Engineer: This site on a DUF1330 domain-containing protein from Alphaproteobacteria mixes charged helical surfaces with hydrophobic strand residues. How does a nanobody cover the greasy parts while satisfying the polar groups around them?

The target: MVVYVVGQARVNEADGFKKYSETVAGLAEKFGGKLIAAGSSEKKVVIEGEQFADGKVVIFQYPSMEAYQEYVASAKYQEGKAHRINSGSLDVCVIPSVD

The starting nanobody: QVQLQESGGGLVQAGGSLRLSCAASGNTFGLRFAGWYRQAPGKERELVASILPEGFTDYADSVKGRFTISRDNAKNTVYLQMNSLKPEDTAVYYCAAGRGDGPFLDLSDEKAYDYWGQGTQVTVSS

The two are predicted to dock like this:
């Protein structure tokens, strides 16, 4: 069952997120992940509420929860995460497709 | 270690079209996102268009619907198709490229990019 991974990043220090981006480049594809939506602050339109006011929002599709869990558990992902952990926040949740 | 070379600039009448090219050479491994910037006389350099590895594009409001960024990965080349040109589009156009995937990076921040071309002049006469 396809799942959607919703992430919201708030960057406090750009160098850590740049290093994260470099470290995990192309990694999601190896686990079947595909970027399907991205909302920069200029493109993201906040309609209601405060929780989305200042973050970048992205949505990935993965072929299964297991595929996403393998991606997150991978050594390369964990290395990349270490680069960003003190440079901001990344909130992530996974939701199923509703077909 | 990476060279970016712009071409395709020149003089064009208002309403006309130009296609800019940016060819990358050298160690292009991991060079996964790109952007076009422009700088008009007396103004700060501004992002015109950007493209992510997955083909997601973003445009400045002033060029939406008129400009199209694209790329050919086999040729390591990024293009800017510029249609319905206006005199206010007159500027030096720069290509820039960066390593990594980019969706959490601010591609309007010049510091996101690792390499820059030397620029190509676009002049739009009225």
């Amino acid at each position: 069952m396809v799942v959607y991974v919703v992430g919201q990043a708030r960057v406090n220090e750009a160098d850590g997120f740049k290093k994260y981006s470099e470290t995990v480049a192309g990694l999601a594809e190896k686990f079947g992940g595909k970027l399907i939506a991205a909302g920069s602050s200029e493109k993201k339109v906040v309609i209601e509420g405060e929780q989305f006011a200042d973050g970048k929002v992205v949505i990935f599709q993965y072929p299964s929860m297991e595929a996403y869990q393998e991606y997150v558990a991978s050594a390369k992902y964990q290395e990349g995460k270490a680069h960003r952990i003190n440079s901001g926040s990344l909130d992530v949740c996974v939701i199923p497709s509703v077909d | 270690q990476v060279q970016l070379q712009e071409s395709g600039g020149g003089l064009v009448q208002a309403g006309g079209s130009l296609r800019l090219s940016c060819a990358a050479s050298g160690n292009t491994f991991g060079l996964r996102f790109a952007g076009w910037y422009r700088q008009a006389p007396g103004k700060e350099r501004e992002l015109v268009a950007s493209i992510l590895p997955e083909g997601f594009t973003d445009y400045a409001d002033s060029v939406k619907g008129r400009f199209t960024i694209s790329r050919d990965n086999a040729k390591n080349t990024v293009y800017l198709q510029m249609n319905s040109l206006k005199p206010e589009d007159t500027a030096v156009y720069y290509c820039a490229a960066g390593r990594g995937d980019g969706p959490f990076l601010d591609l309007s921040d010049e510091k996101a990019y690792d390499y820059w071309g030397q620029g190509t002049q676009v002049t739009v006469s009225s």

Analyst: We can compare each mutant with the reference, the best design so far, and carry replacements forward only when they improve on it. All structures and outcomes here are predicted, and none is measured. Numbering runs sequentially along each chain, with no antibody scheme. Replaced residues are the binder's, and the partners they touch are the target's.

Engineer: What happens with Arg32 to Val in CDR1?

Analyst: Arg32 forms a salt bridge with helical Glu29. Predicted affinity falls sharply, and no reliable bound arrangement emerges. Valine has neither the reach nor the charge to pair with that carboxylate, which probably explains the loss.

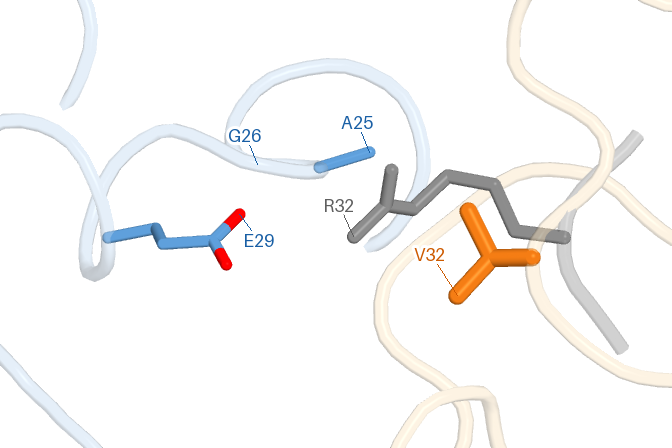
Arg32 to Val near target Ala25, Gly26 and Glu29, with the old side chain gray, the new one orange and target residues blue. Throughout, dashed lines are the polar contacts of just the one model drawn; some don't hold up in repeat predictions, and the text doesn't count them.

Engineer: And Glu54 to Ser in CDR2, with Asp106 to Leu in CDR3?

Analyst: Glu54 rests on Leu35, near the like-charged Glu29, while Asp106 grazes Lys56. This mutant scores below the reference. Ser54 keeps the Leu35 contact and Leu106 brushes Glu42, but binder Arg99 and Ala112 lose backbone hydrogen bonds to Lys18. Either replacement could be responsible.

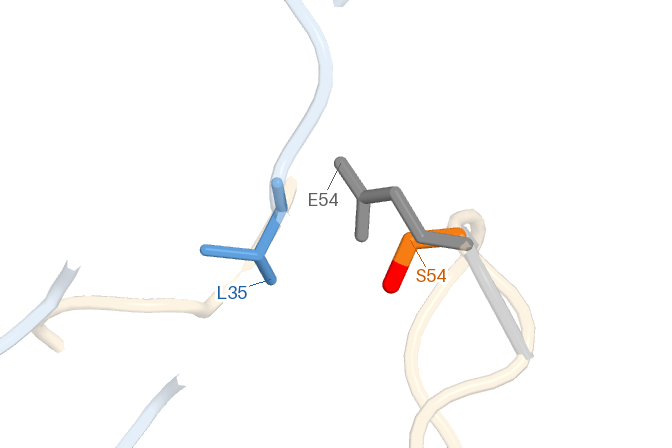
Glu54 to Ser beside target Leu35.

Engineer: What about reversing a CDR3 charge, Asp114 to Lys?

Analyst: Asp114 pairs with Lys18 and lies close to Glu22. Predicted affinity decreases steeply, leaving the binder's placement uncertain. Repulsion from Lys18 may outweigh any attraction to Glu22.

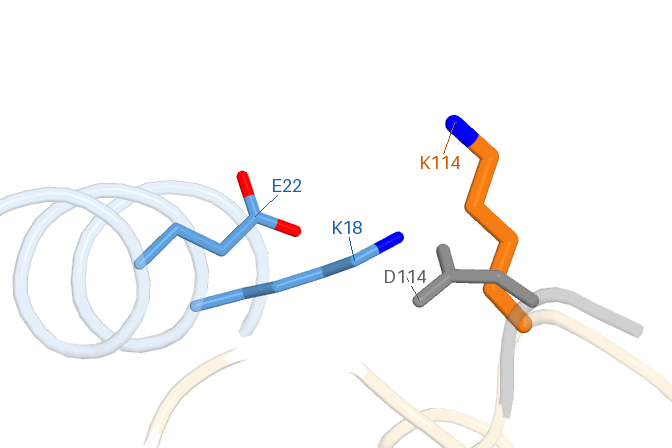
Asp114 to Lys near target Lys18 and Glu22.

Engineer: How does Pro103 to Tyr in CDR3 fare?

Analyst: Pro103 only skims Leu35, Lys56 and Val58 on the strands. Predicted affinity rises, so Tyr103 enters the reference. It lies against Leu35 and Phe60 and makes a backbone hydrogen bond to Lys56. The larger ring likely covers hydrophobic surface that proline leaves open.

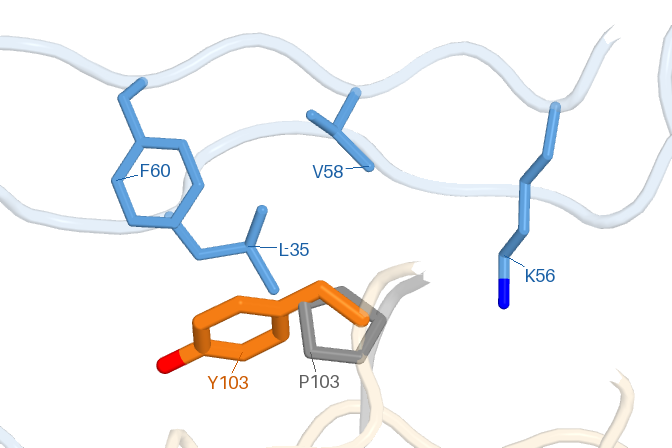
Pro103 to Tyr among target Leu35, Lys56, Val58 and Phe60.

Engineer: Suppose we combine Gly100 to Phe with Tyr103 to His.

Analyst: Gly100 lightly touches Ser21, Glu22 and Ala25, and Tyr103 holds those strand contacts. The pair scores far below the reference, with no dependable model of the complex. Phenylalanine might crowd the helix while histidine covers less of the strands, but this mutant cannot separate the two.

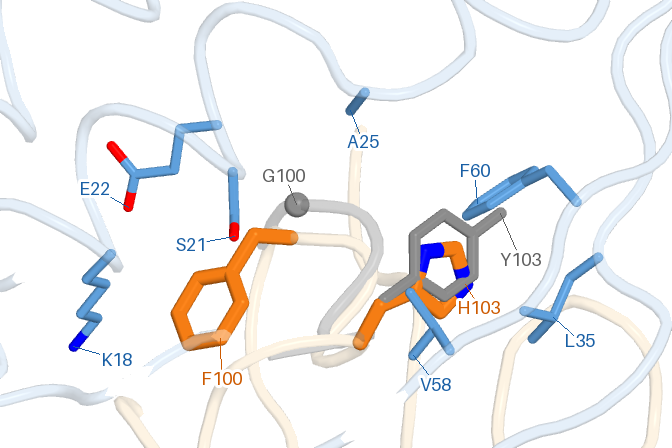
Gly100 to Phe and Tyr103 to His, with target Ser21, Glu22, Ala25, Leu35 and Phe60.

Engineer: What about Gly100 to Tyr with Gly102 to Val?

Analyst: Both glycines lie by the helix, Gly102 making a backbone hydrogen bond to Ser21. Predicted affinity falls a long way, again without a convincing bound structure. The loop may need glycine's small size or backbone freedom at one or both positions.

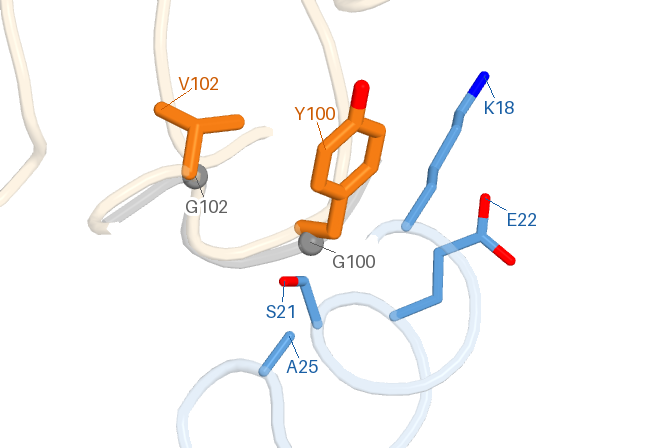
Gly100 to Tyr and Gly102 to Val near target Lys18, Ser21, Glu22 and Ala25.

Engineer: And Asp58 to Leu in CDR2?

Analyst: Asp58 leans on Lys43, a loop residue, and forms a salt bridge with it. Predicted affinity decreases. Leu58 finds no lasting partner, and binder Tyr103 loses its bond to Lys56. A hydrocarbon side chain seems a poor match for this charged edge.

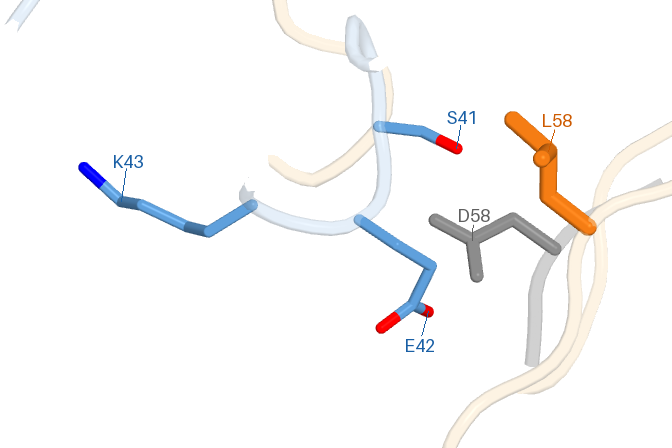
Asp58 to Leu near target Ser41, Glu42 and Lys43.

Engineer: What does Glu54 to Gln do?

Analyst: Glu54 currently just rests against Leu35. Here predicted affinity increases, and Gln54 is kept. It contacts Glu29 and Lys34 and hydrogen-bonds to the backbone of Gly33 and Leu35. The amide preserves glutamate's length, drops the negative charge and adds a donor, which plausibly lets it settle there. Binder Tyr59 and Asp61 also engage Lys43, though a few contacts lapse elsewhere.

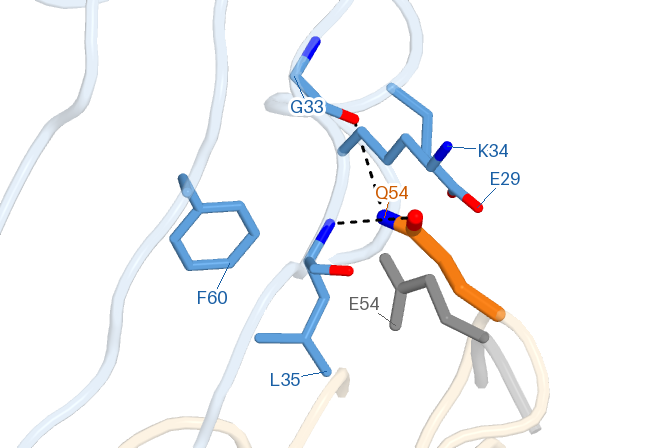
Glu54 to Gln among target Glu29, Gly33, Lys34 and Leu35.

Engineer: Take Ala112 to Tyr together with Asp114 to Asn.

Analyst: Ala112 scarcely reaches Lys18, while Asp114 bridges to it near Glu22. The mutant scores above the reference and takes its place. Tyr112 lies on Ala14 and Lys18, and Asn114 only brushes Lys18 and Glu22. Added packing or relief of repulsion could explain the gain. Either way, that salt bridge is dispensable in this combination.

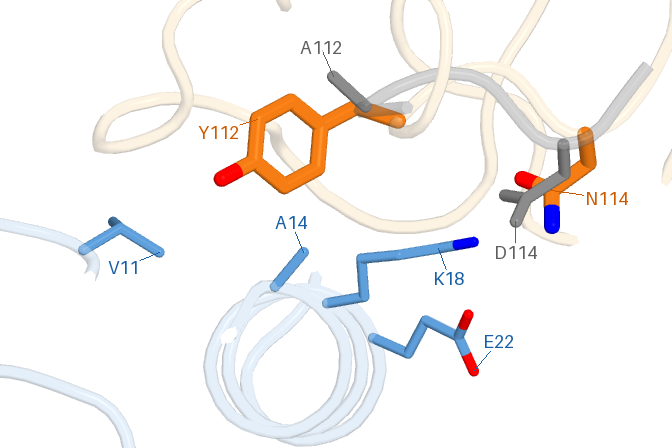
Ala112 to Tyr and Asp114 to Asn near target Ala14, Lys18 and Glu22.

Engineer: How about Phe29 to Asp in CDR1, with Lys111 to Arg in CDR3?

Analyst: Binder Phe29 has no consistent partner. Lys111 touches Ala14 and makes a backbone hydrogen bond to Lys18. Predicted affinity is about unchanged, so the reference stands. Asp29 also stays clear of the target, and Arg111 keeps the bond but leaves Ala14.

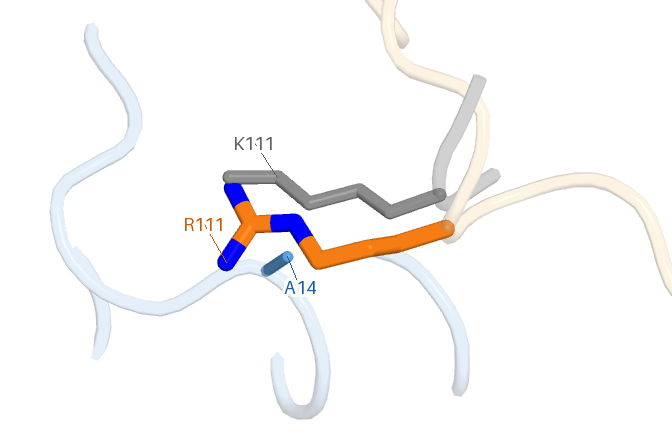
Lys111 to Arg beside target Ala14.

Engineer: And Lys111 to Arg alone?

Analyst: Starting from the same Ala14 and Lys18 contacts, predicted affinity holds roughly level. Arginine again retains only the backbone bond, suggesting that the Ala14 contact contributes little and either basic residue serves.

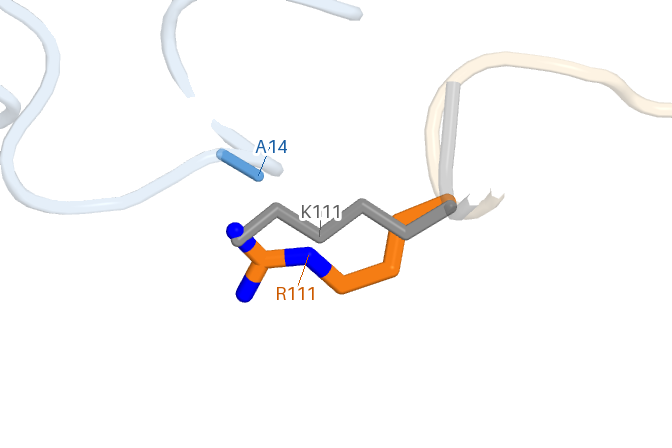
The single replacement Lys111 to Arg, with target Ala14.

Engineer: What of Asp106 to His with Lys111 to Tyr?

Analyst: Asp106 grazes Ser40, Ser41 and Lys56, and Lys111 still meets Ala14 and Lys18. There is a large decrease in predicted affinity. Yet His106 settles against Lys56, while Tyr111 touches Asp15 and Lys18 and hydrogen-bonds to both. These contacts don't explain the result.

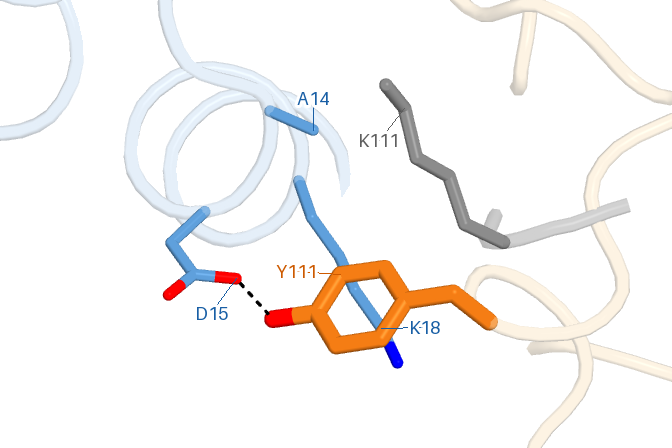
Lys111 to Tyr near target Ala14, Asp15 and Lys18.

Engineer: Consider Tyr59 to Gln in CDR2, with Asp101 to Asn in CDR3.

Analyst: Tyr59 has a backbone hydrogen bond to Lys43. Asp101 bonds to Ser21 and the Gly26 backbone, touches Ala25 and sits near the like-charged Glu29. Predicted affinity falls. The bonds survive, and Asn101 adds one to the Val24 backbone, so the cause is unclear. Removing an apparent repulsion doesn't guarantee a gain.

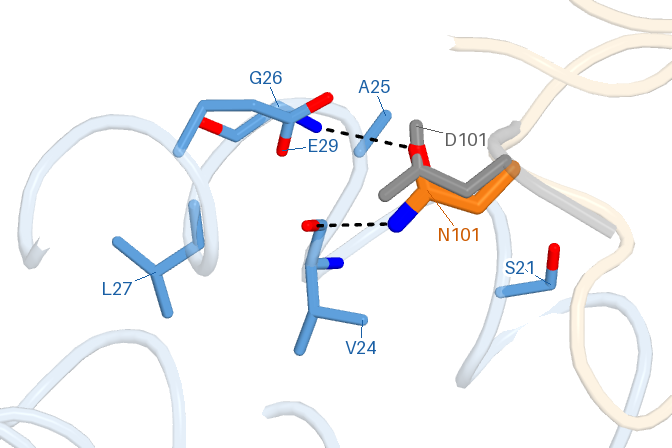
Asp101 to Asn near target Ser21, Val24, Ala25, Gly26 and Glu29.

Engineer: And Tyr59 to Asp with Arg99 to Tyr?

Analyst: Tyr59 has its Lys43 bond, and Arg99 in CDR3 lies against Glu22. The mutant scores about level with the reference and isn't kept. Asp59 adds a salt bridge to Lys43, and Tyr99 still covers Glu22. An exposed ion pair may be worth little, or the two effects may cancel.

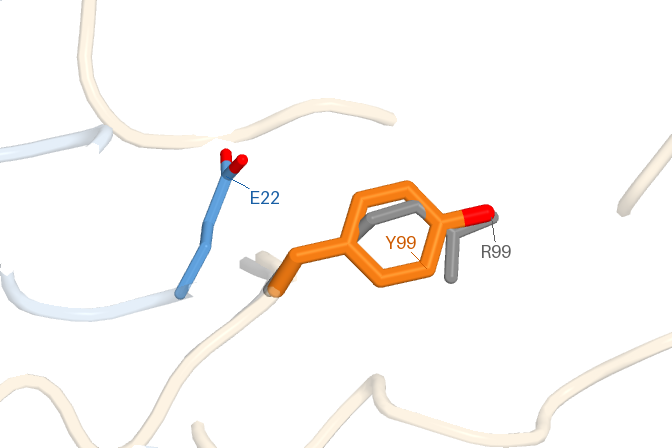
Arg99 to Tyr beside target Glu22.

Engineer: What happens with Gly30 to Ser in CDR1 and Phe56 to His in CDR2?

Analyst: Gly30 makes no regular contact, while Phe56 spans Leu35, Ala37 and Ala38. Predicted affinity rises, and both replacements carry forward. His56 stays on Leu35 and hydrogen-bonds to its backbone, which phenylalanine's ring cannot do. Binder Gln54 also gains a bond to Glu29. Histidine is the more visible explanation, but Ser30 could help shape its loop without touching the target.

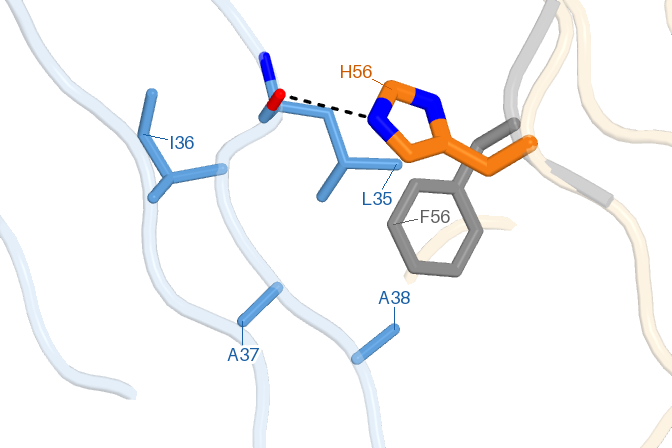
Phe56 to His along target Leu35, Ile36, Ala37 and Ala38.

Engineer: How about Leu105 to Ala in CDR3?

Analyst: Leu105 nestles against helical Phe17 and Ser21, with a backbone hydrogen bond to Lys56. This one scores below the reference. Ala105 keeps the bond but loses both packing contacts, so leucine's hydrophobic bulk probably matters.

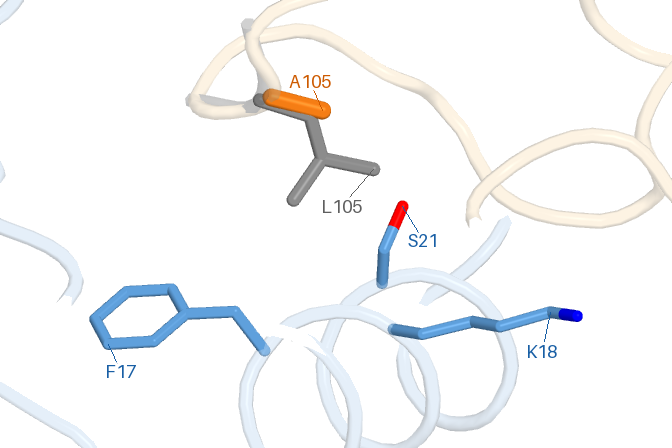
Leu105 to Ala near target Phe17, Lys18 and Ser21.

Engineer: And Arg32 to Ile with Gly102 to Ala?

Analyst: Arg32 now touches Ala25 besides pairing with Glu29, and Gly102 bonds to Ser21. Predicted affinity falls heavily. Ala102 retains its bond, but Ile32 loses hold of the target, and binder Gln54 loses its bonds to Gly33 and Leu35. Given the valine result, losing arginine is the likelier cause, though alanine may contribute.

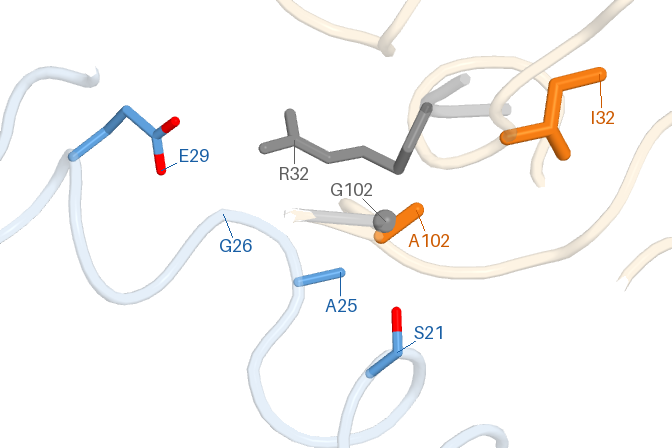
Arg32 to Ile and Gly102 to Ala near target Ser21, Ala25, Gly26 and Glu29.

Engineer: What does Tyr103 to His do by itself?

Analyst: Tyr103 now hydrogen-bonds to Glu29, alongside its Leu35, Phe60 and Lys56 contacts. Predicted affinity decreases. His103 keeps Phe60 and Lys56 but loses Leu35 and Glu29, probably because it is shorter. The decline is milder than with Phe100 included, hinting that bulk at position 100 hurts, although the references differ.

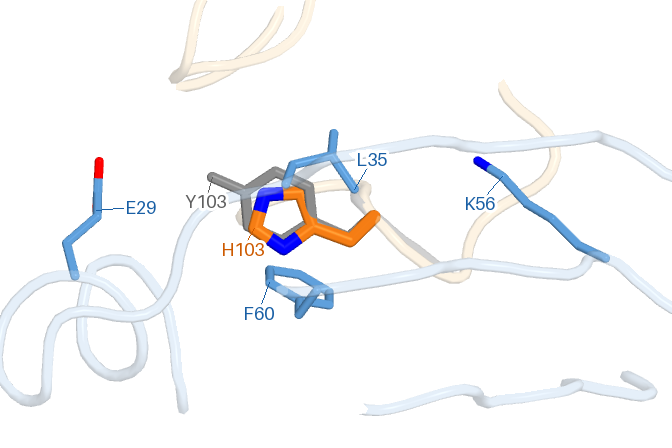
Tyr103 to His among target Glu29, Leu35, Lys56 and Phe60.

Engineer: What about Asp58 to Glu with Leu105 to Glu?

Analyst: Asp58 rests on Lys43, and Leu105 on Phe17 and Ser21. The pair scores below the reference. Glu58 trades Lys43 for a hydrogen bond to Ser40, while Glu105 bonds to Ser21 but leaves Phe17. That echoes the lost packing with Ala105, though either replacement could cost predicted affinity.

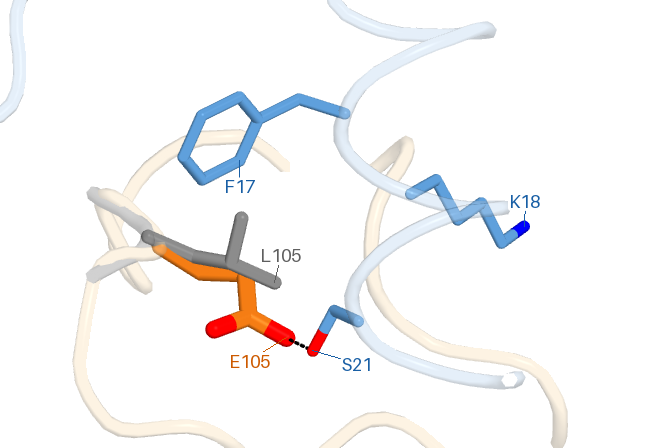
Leu105 to Glu near target Phe17, Lys18 and Ser21.

Engineer: Which design comes out best overall?

Analyst: The one carrying Ser30, Gln54, His56, Tyr103, Tyr112 and Asn114. Its predicted affinity is far above the start's, and its interface is modelled with confidence.

Its sequence: QVQLQESGGGLVQAGGSLRLSCAASGNTFSLRFAGWYRQAPGKERELVASILPQGHTDYADSVKGRFTISRDNAKNTVYLQMNSLKPEDTAVYYCAAGRGDGYFLDLSDEKYYNYWGQGTQVTVSS

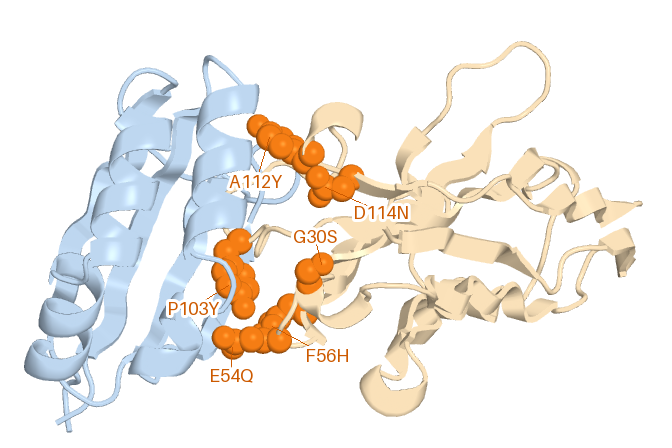
The whole final complex, with the target pale blue, the binder pale orange and side chains differing from the start as orange spheres.

Engineer: So what does this target want from a binder?

Analyst: The predictions favor a hydrophobic CDR3 center: Tyr103 on target Leu35 and Phe60, and Leu105 on target Phe17. Binder Phe104, never varied, covers target Gly7, Ala9, Val58 and Leu90. Around that center, they favor Arg32 paired with target Glu29, Gln54 and probably His56 bonding to the backbone around target Leu35, and Asp58 beside target Lys43. Tyr112 with Asn114 suits the helix around target Lys18, and binder position 111 accepts lysine or arginine.

The predictions disfavor aliphatic replacements at binder positions 32 and 58, lysine at 114, and smaller side chains at 103 or 105. On evidence from paired replacements only, they also favor keeping Gly100, Asp101 and Gly102, where the loop runs close to the target's helix.